The starting design was a 66-residue minibinder modelled against a polyketide cyclase/dehydrase superfamily protein from Neisseriaceae. All structures and outcomes described here are computational predictions, and the real proteins may behave differently.

Target sequence: MSVQSRIRYTVPADIQTVWRTVTSLTDYTWRSDLVKIERLDDTQFIEHTQSGMATLFRVTQTQPPHLWAFDMENDYFSGHWTGRFTALDDNRTELDFAEDITLKKRLPRWLVRFYLYRQQQRYRRDLCRKLQNL

Starting binder sequence: GPTLKERFIAAAEQFLRNNEESPDDAEEHVSAMKAEVAFVSEKDIPAVSRLFEDFNGVPGYFADLQ

Backbone model:
């Protein structure tokens, strides 16, 4: 059973700055949901969240500064995420992040959709705050 | 008194409305929740409540249903 989620919004920074901020595996303390990121190799890393969830990420595409994509896996679901970045002008970037999640357990779809929504809004707020304070 | 399902819906409704920036988004999520929970049996409500706690990081929010 799959759940799909997508968010699009504009952030007040140039595309190169947004790209570096989003794809950094070392400068992530602006993410309020993360405890740490553990790099495994050139294409794989694990995010550990405050809730105790550990998610494995496997990078599948890197086309700077426009496209970053990866597979993800944890105890609850597996899926893929695609992040697209479009320069609107020298000071604004449009983000278009999409994910498709396959549930591993008999999880209610609404609960997964709500979780993804909350994580997306939290991420958006954290990112905007980070970019405004650069 | 109210069923486990009714108690879950009321508490989940309150959480969704109190934790959304947009009232329209909150009502959309409340509607989706009610539509799906309607098909959950009473015996499964404790498990659904635990999943809600895990996903939202709110341990104990539904302790009285478990």
């Amino acid at each position: 059973m799959s759940v799909q989620s997508r968010i699009r919004y504009t952030v007040p920074a140039d595309i190169q700055t947004v790209w570096r901020t989003v794809t950094s595996l070392t400068d992530y303390t602006w993410r309020s949901d993360l405890v740490k990121i553990e790099r495994l190799d050139d294409t794989q890393f694990i995010e550990h969240t405050q809730s105790g969830m550990a998610t494995l990420f496997r990078v599948t595409q890197t086309q700077p500064p426009h496209l970053w994509a990866f597979d993800m896996e944890n105890d609850y679901f597996s899926g893929h995420w695609t992040g697209r970045f479009t320069a609107l002008d020298d000071n604004r970037t449009e983000l278009d992040f999409a994910e498709d999640i396959t549930l591993k357990k008999r999880l209610p779809r609404w609960l997964v959709r709500f979780y993804l929504y909350r994580q997306q809004q939290r991420y958006r707020r954290d990112l905007c705050r980070k970019l405004q304070n650069l | 008194g109210p069923t486990l399902k009714e108690r879950f819906i009321a508490a989940a409704e309150q959480f969704l409305r109190n934790n959304e920036e947009s009232p329209d988004d909150a009502e959309e999520h409340v509607s989706a929740m009610k539509a799906e929970v309607a098909f959950v049996s009473e015996k499964d409500i404790p498990a659904v409540s635990r999943l809600f706690e895990d996903f939202n990081g709110v341990p104990g929010y539904f302790a009285d249903l478990q």

The binder's three helices lay mainly against a helical stretch of the target. Binder Phe8, Met33, Glu36, Val37 and Phe52 gathered around target Trp110, while binder Phe15, Leu16, His29 and Asn56 met target Phe114. From the loop after the first helix, binder Glu21 formed salt bridges with target Arg124 and Arg125. The third helix also reached the target's loop residues Tyr76 and Leu107.

Each variant was made from, and compared with, the best design so far, called the template.

## Variant 1: E21Y and E36I

Together, E21Y and E36I were predicted to impair binding severely. In the template, binder Glu21 paired with two target arginines, and Glu36 in the second helix hydrogen-bonded to the backbone of target Arg109 and Trp110. Losing these carboxylates plausibly removed two polar anchors, but the variant could not be placed reliably, and neither substitution could be blamed alone. The template was kept.

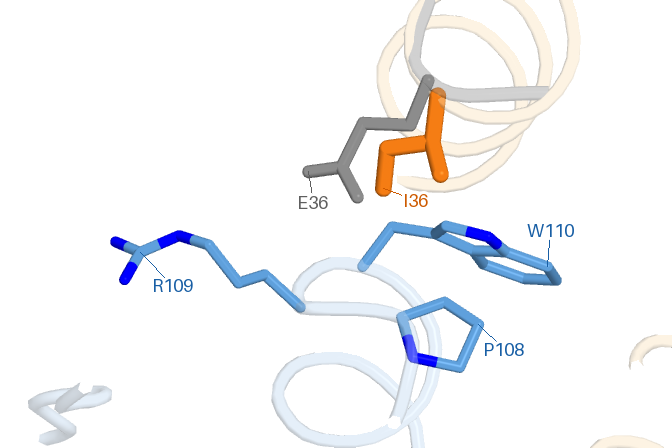
E36I, overlaid on the template's pose near target Pro108, Arg109 and Trp110, with the old side chain gray, the new one orange and target residues blue. In every panel, a dashed line is a polar contact in that particular model; a bond that most other predictions lack is treated as absent in the text.

## Variant 2: L16K and E21H

The variant carrying L16K and E21H was predicted to bind far more weakly and was set aside. It had no dependable binding pose. Lysine put a charge where binder Leu16, in the first helix, had rested on target Phe114, and histidine could not replace the negative charge of Glu21. Either change might have been costly.

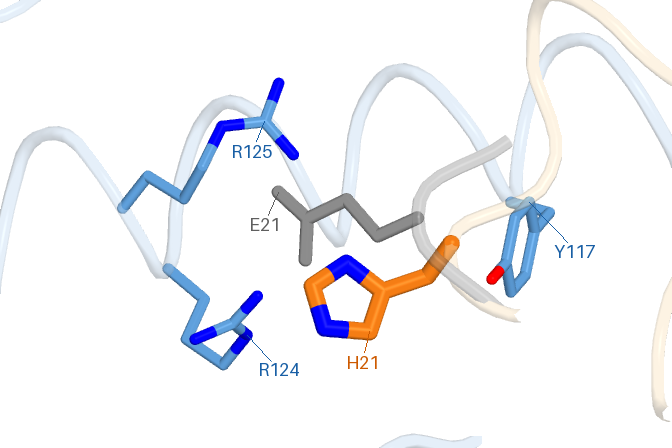
E21H, overlaid on the template's pose near target Tyr117, Arg124 and Arg125.

## Variant 3: V48L and D54F

With V48L and D54F, both in the third helix, predicted binding was greatly improved. Binder Val48 had made no consistent contact, whereas the longer leucine grazed target Pro108 and Trp110. Binder Asp54 had hydrogen-bonded to target Tyr76, and phenylalanine instead packed against both Tyr76 and Met53. Added nonpolar contact may explain the gain, although the share of each substitution was unresolved. Both entered the template.

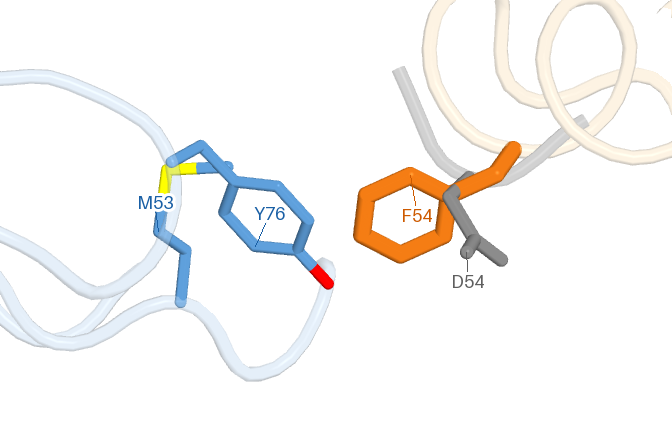
D54F beside target Met53 and Tyr76.

## Variant 4: M33V

M33V sharply reduced predicted binding and left the binder's placement uncertain. Binder Met33 had extended from the second helix onto target Trp110. Valine is shorter, branches next to the backbone and is less suited to helices, so it probably could not reproduce that fit. Methionine was retained.

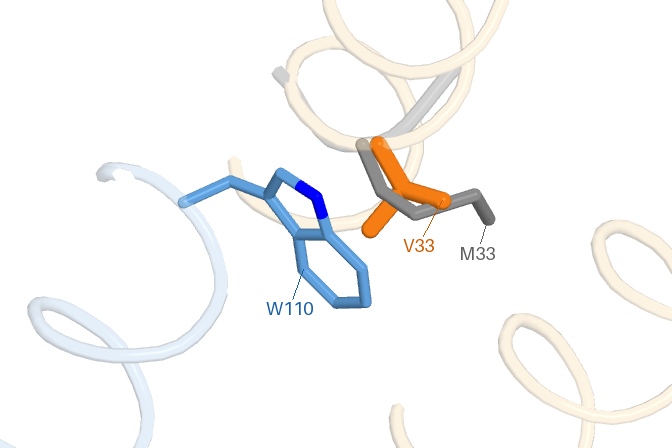
M33V, overlaid on the template's pose beside target Trp110.

## Variant 5: L16I

L16I was predicted to improve binding. Both side chains lay against target Phe114, and elsewhere binder Phe55 gained contact with target Met53. Isoleucine keeps the size and nonpolar character of leucine but branches differently, which may have refined the fit, though the local contacts revealed no clear cause. Ile16 was carried forward.

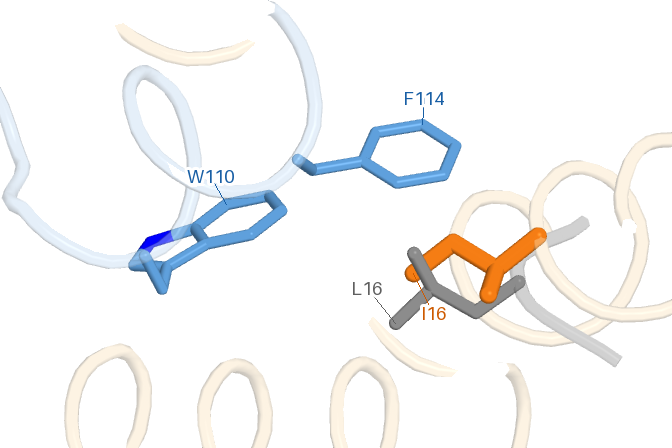
L16I beside target Trp110 and Phe114.

## Variant 6: F54A and N56F

Combining F54A with N56F gave a variant predicted to bind worse. Alanine lost target Met53 and only brushed Tyr76. Binder Phe56 packed against target Leu111, Phe114 and Tyr115, but lacked the hydrogen bond that Asn56 had made to target Arg118, which also lost contact with binder Phe15. The new packing apparently did not repay these losses, and neither substitution was kept.

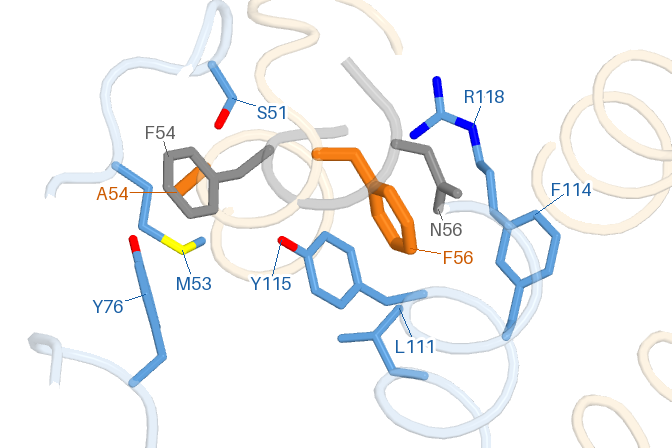
F54A and N56F among target residues including Met53, Tyr76, Phe114 and Arg118.

## Variant 7: H29W and F55I

Predicted binding fell steeply with H29W and F55I. Tryptophan in the second helix kept the histidine's contacts with target Phe114 and Tyr117 and added Arg113. In the third helix, isoleucine no longer reached target Met53 and Tyr76 as Phe55 had. Binder Phe8 and Val37 also left target Trp110, and binder Glu36 lost its hydrogen bond there, suggesting that one or both substitutions disturbed the wider fit. The template stayed as it was.

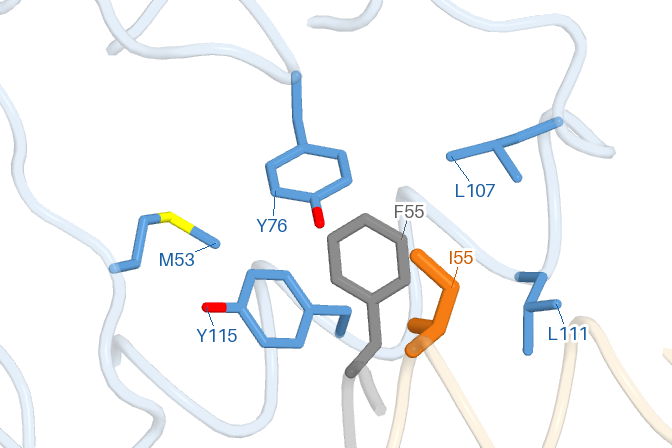
F55I with target Met53, Tyr76, Leu107, Leu111 and Tyr115.

## Variant 8: D25V

D25V left predicted binding essentially unchanged. Binder Asp25, in the second helix, had both touched and hydrogen-bonded to target Tyr117, while valine kept only the packing. The bond therefore seemed to contribute little overall, as often happens when water can supply an alternative partner. The template retained aspartate.

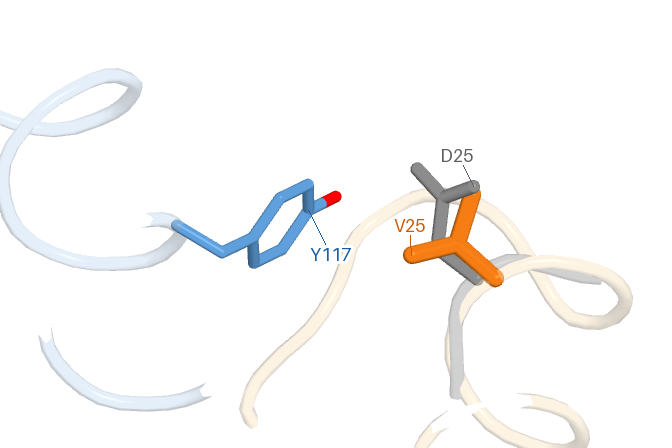
D25V beside target Tyr117.

## Variant 9: E20R and F54S

The variant with E20R and F54S was predicted to bind about as well as the template and was not adopted. In the binder's loop, Glu20 had lain against target Phe114 and Tyr117, whereas arginine only skimmed Phe114. Binder Ser54 replaced aromatic packing with hydrogen bonds to target Tyr76, and binder Asn19 took over contacts with target Phe114 and Arg118 from Asn56. These exchanges may have balanced out, so a ring at position 54 appeared dispensable in this combination.

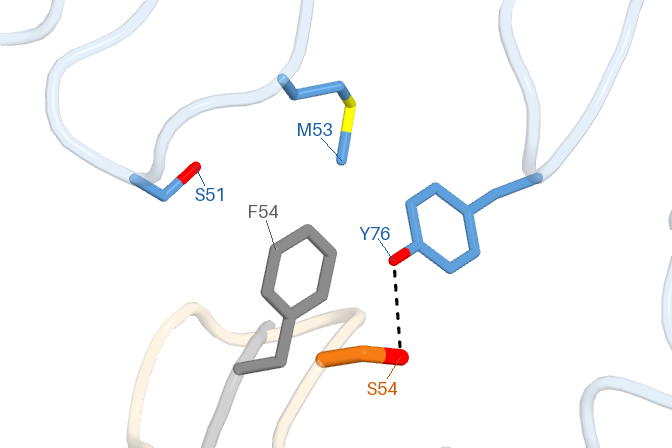
F54S near target Ser51, Met53 and Tyr76.

## Variant 10: F52M

F52M was predicted to weaken binding. Binder Phe52, in the third helix, had packed against target Trp110 and Leu111. Methionine kept both partners and even reached target Phe114, so touching more residues did not ensure a better result. A rigid, flat ring probably suited this surface better than a flexible chain, and Phe52 remained.

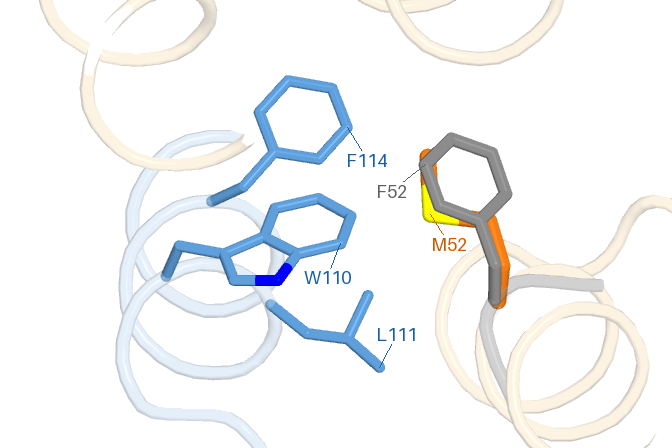
F52M with target Trp110, Leu111 and Phe114.

## Variant 11: F15L and E36R

F15L and E36R together greatly reduced predicted binding. In the first helix, leucine preserved the contact of Phe15 with target Phe114 but not with Arg118. Binder Arg36 still touched target Trp110 but lacked the glutamate's hydrogen bonding to the target backbone. An arginine side chain cannot accept such bonds, and its charge may have been unwelcome near target Arg109. The two effects were not separated, and both substitutions were dropped.

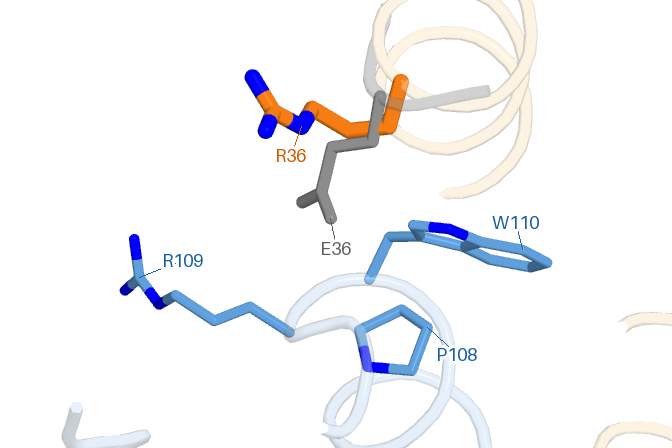
E36R near target Pro108, Arg109 and Trp110.

## Variant 12: M33L

With M33L, the binder was predicted to bind more weakly, though the loss was smaller than with valine. Leucine still met target Trp110, but binder Glu36 lost its hydrogen bond to that residue's backbone. The unbranched methionine may have allowed both interactions to form at once, and it stayed in the template.

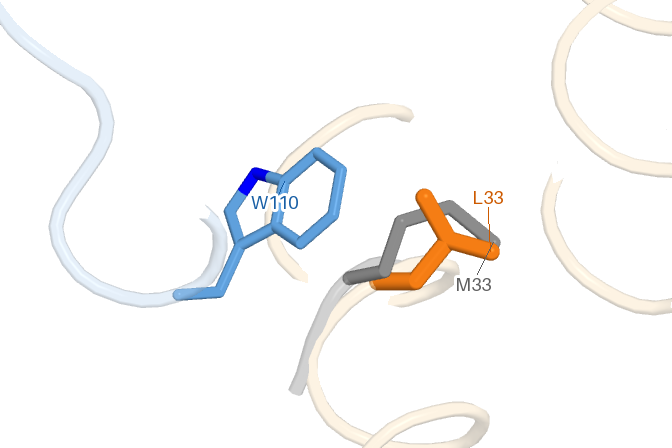
M33L beside target Trp110.

## Variant 13: E20S and A32R

The pair E20S and A32R improved predicted binding. Binder Ser20 gave up target Phe114 but kept Tyr117, while neighbouring Glu21 gained a backbone hydrogen bond to Tyr117 and packing against it and target Gln121. In the second helix, Ala32 had scarcely reached target Trp110, whereas arginine lay against target Arg113 despite their like charges. Either a better-seated loop or the added packing could have been responsible. Both substitutions joined the template.

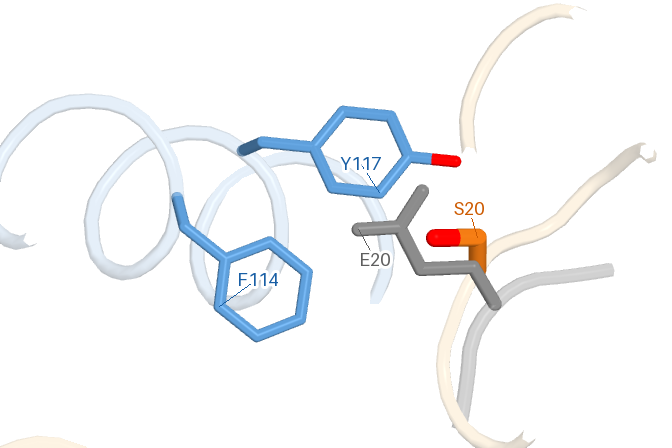
E20S beside target Phe114 and Tyr117.

## Variant 14: N56D

Predicted binding was about the same after N56D. Aspartate preserved the contact with target Phe114 and the backbone hydrogen bond to target Arg118, and turned the side-chain hydrogen bond with that arginine into a salt bridge. The cost of drawing a charge out of water may have offset the attraction. Asn56 was kept.

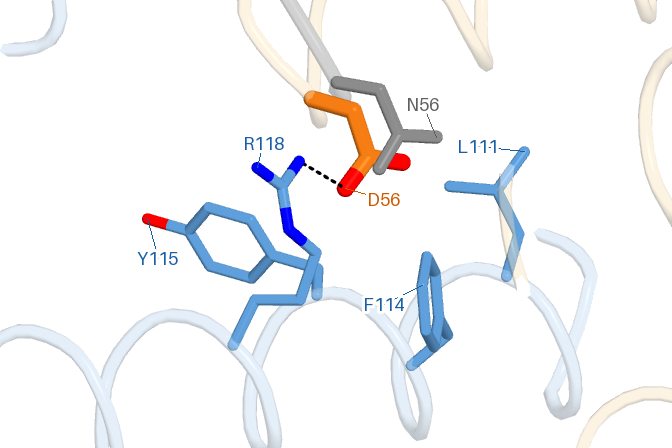
N56D with target Leu111, Phe114, Tyr115 and Arg118.

## Variant 15: E21W and F55L

E21W with F55L was predicted to impair binding. Tryptophan hydrogen-bonded to target Gln121 and rested against Arg125, but forfeited the glutamate's salt bridges to Arg124 and Arg125. Binder Leu55 held target Leu111 and Tyr115 while losing Tyr76 and Leu107. Lost charge pairing, shorter reach or both could account for the decline, and the template was unaltered.

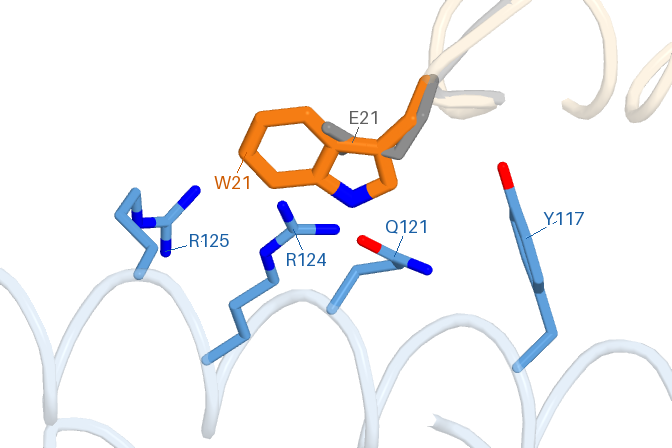
E21W near target Tyr117, Gln121, Arg124 and Arg125.

## Variant 16: I16K and F52Y

The variant bearing I16K and F52Y was predicted to bind far worse. No reliable pose emerged, so only the old contacts offered clues. Lysine introduced a charge where binder Ile16 had met target Phe114, and tyrosine added a hydroxyl where binder Phe52 had met target Trp110 and Leu111. Either polar group may have been hard to bury, and neither substitution was retained.

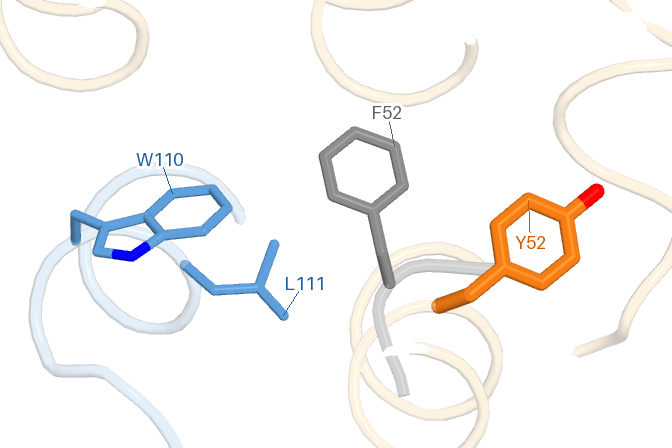
F52Y beside target Trp110 and Leu111.

## What the target favored

The best design was variant 13, which carried L16I, E20S, A32R, V48L and D54F. It was predicted to bind far more tightly than the starting design, and its interface was modelled with confidence.

Final binder sequence: GPTLKERFIAAAEQFIRNNSESPDDAEEHVSRMKAEVAFVSEKDIPALSRLFEFFNGVPGYFADLQ

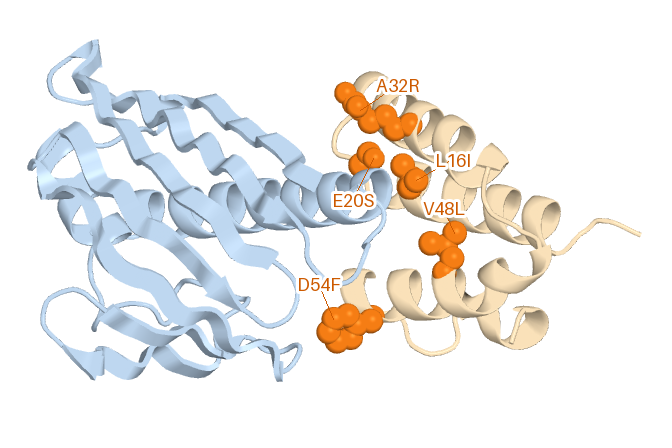
The final complex, with the target pale blue, the binder pale orange and the side chains that differ from the start as orange spheres.

The predictions favored a closely fitted nonpolar surface around target Trp110 and Phe114. Single substitutions gave the clearest evidence: methionine was preferred to leucine or valine at binder position 33, phenylalanine to methionine at 52, and isoleucine to leucine at 16. Paired substitutions suggested, less directly, keeping the rings of binder Phe15 and Phe55, together with Glu21 for target Arg124 and Arg125 and Glu36 for the backbone of target Trp110.

Binder Leu48 with Phe54, and Ser20 with Arg32, were favored as pairs, although serine at 54 was tolerated alongside Arg20. There was also latitude for valine at position 25 and aspartate at 56. The predictions argued against lysine at 16, smaller aliphatic side chains at 55, and replacement of either anchoring glutamate, though each was tested only alongside another substitution. Above all, they favored preserving side-chain shape around target Trp110, where even conservative nonpolar replacements at binder positions 33 and 52 reduced predicted binding.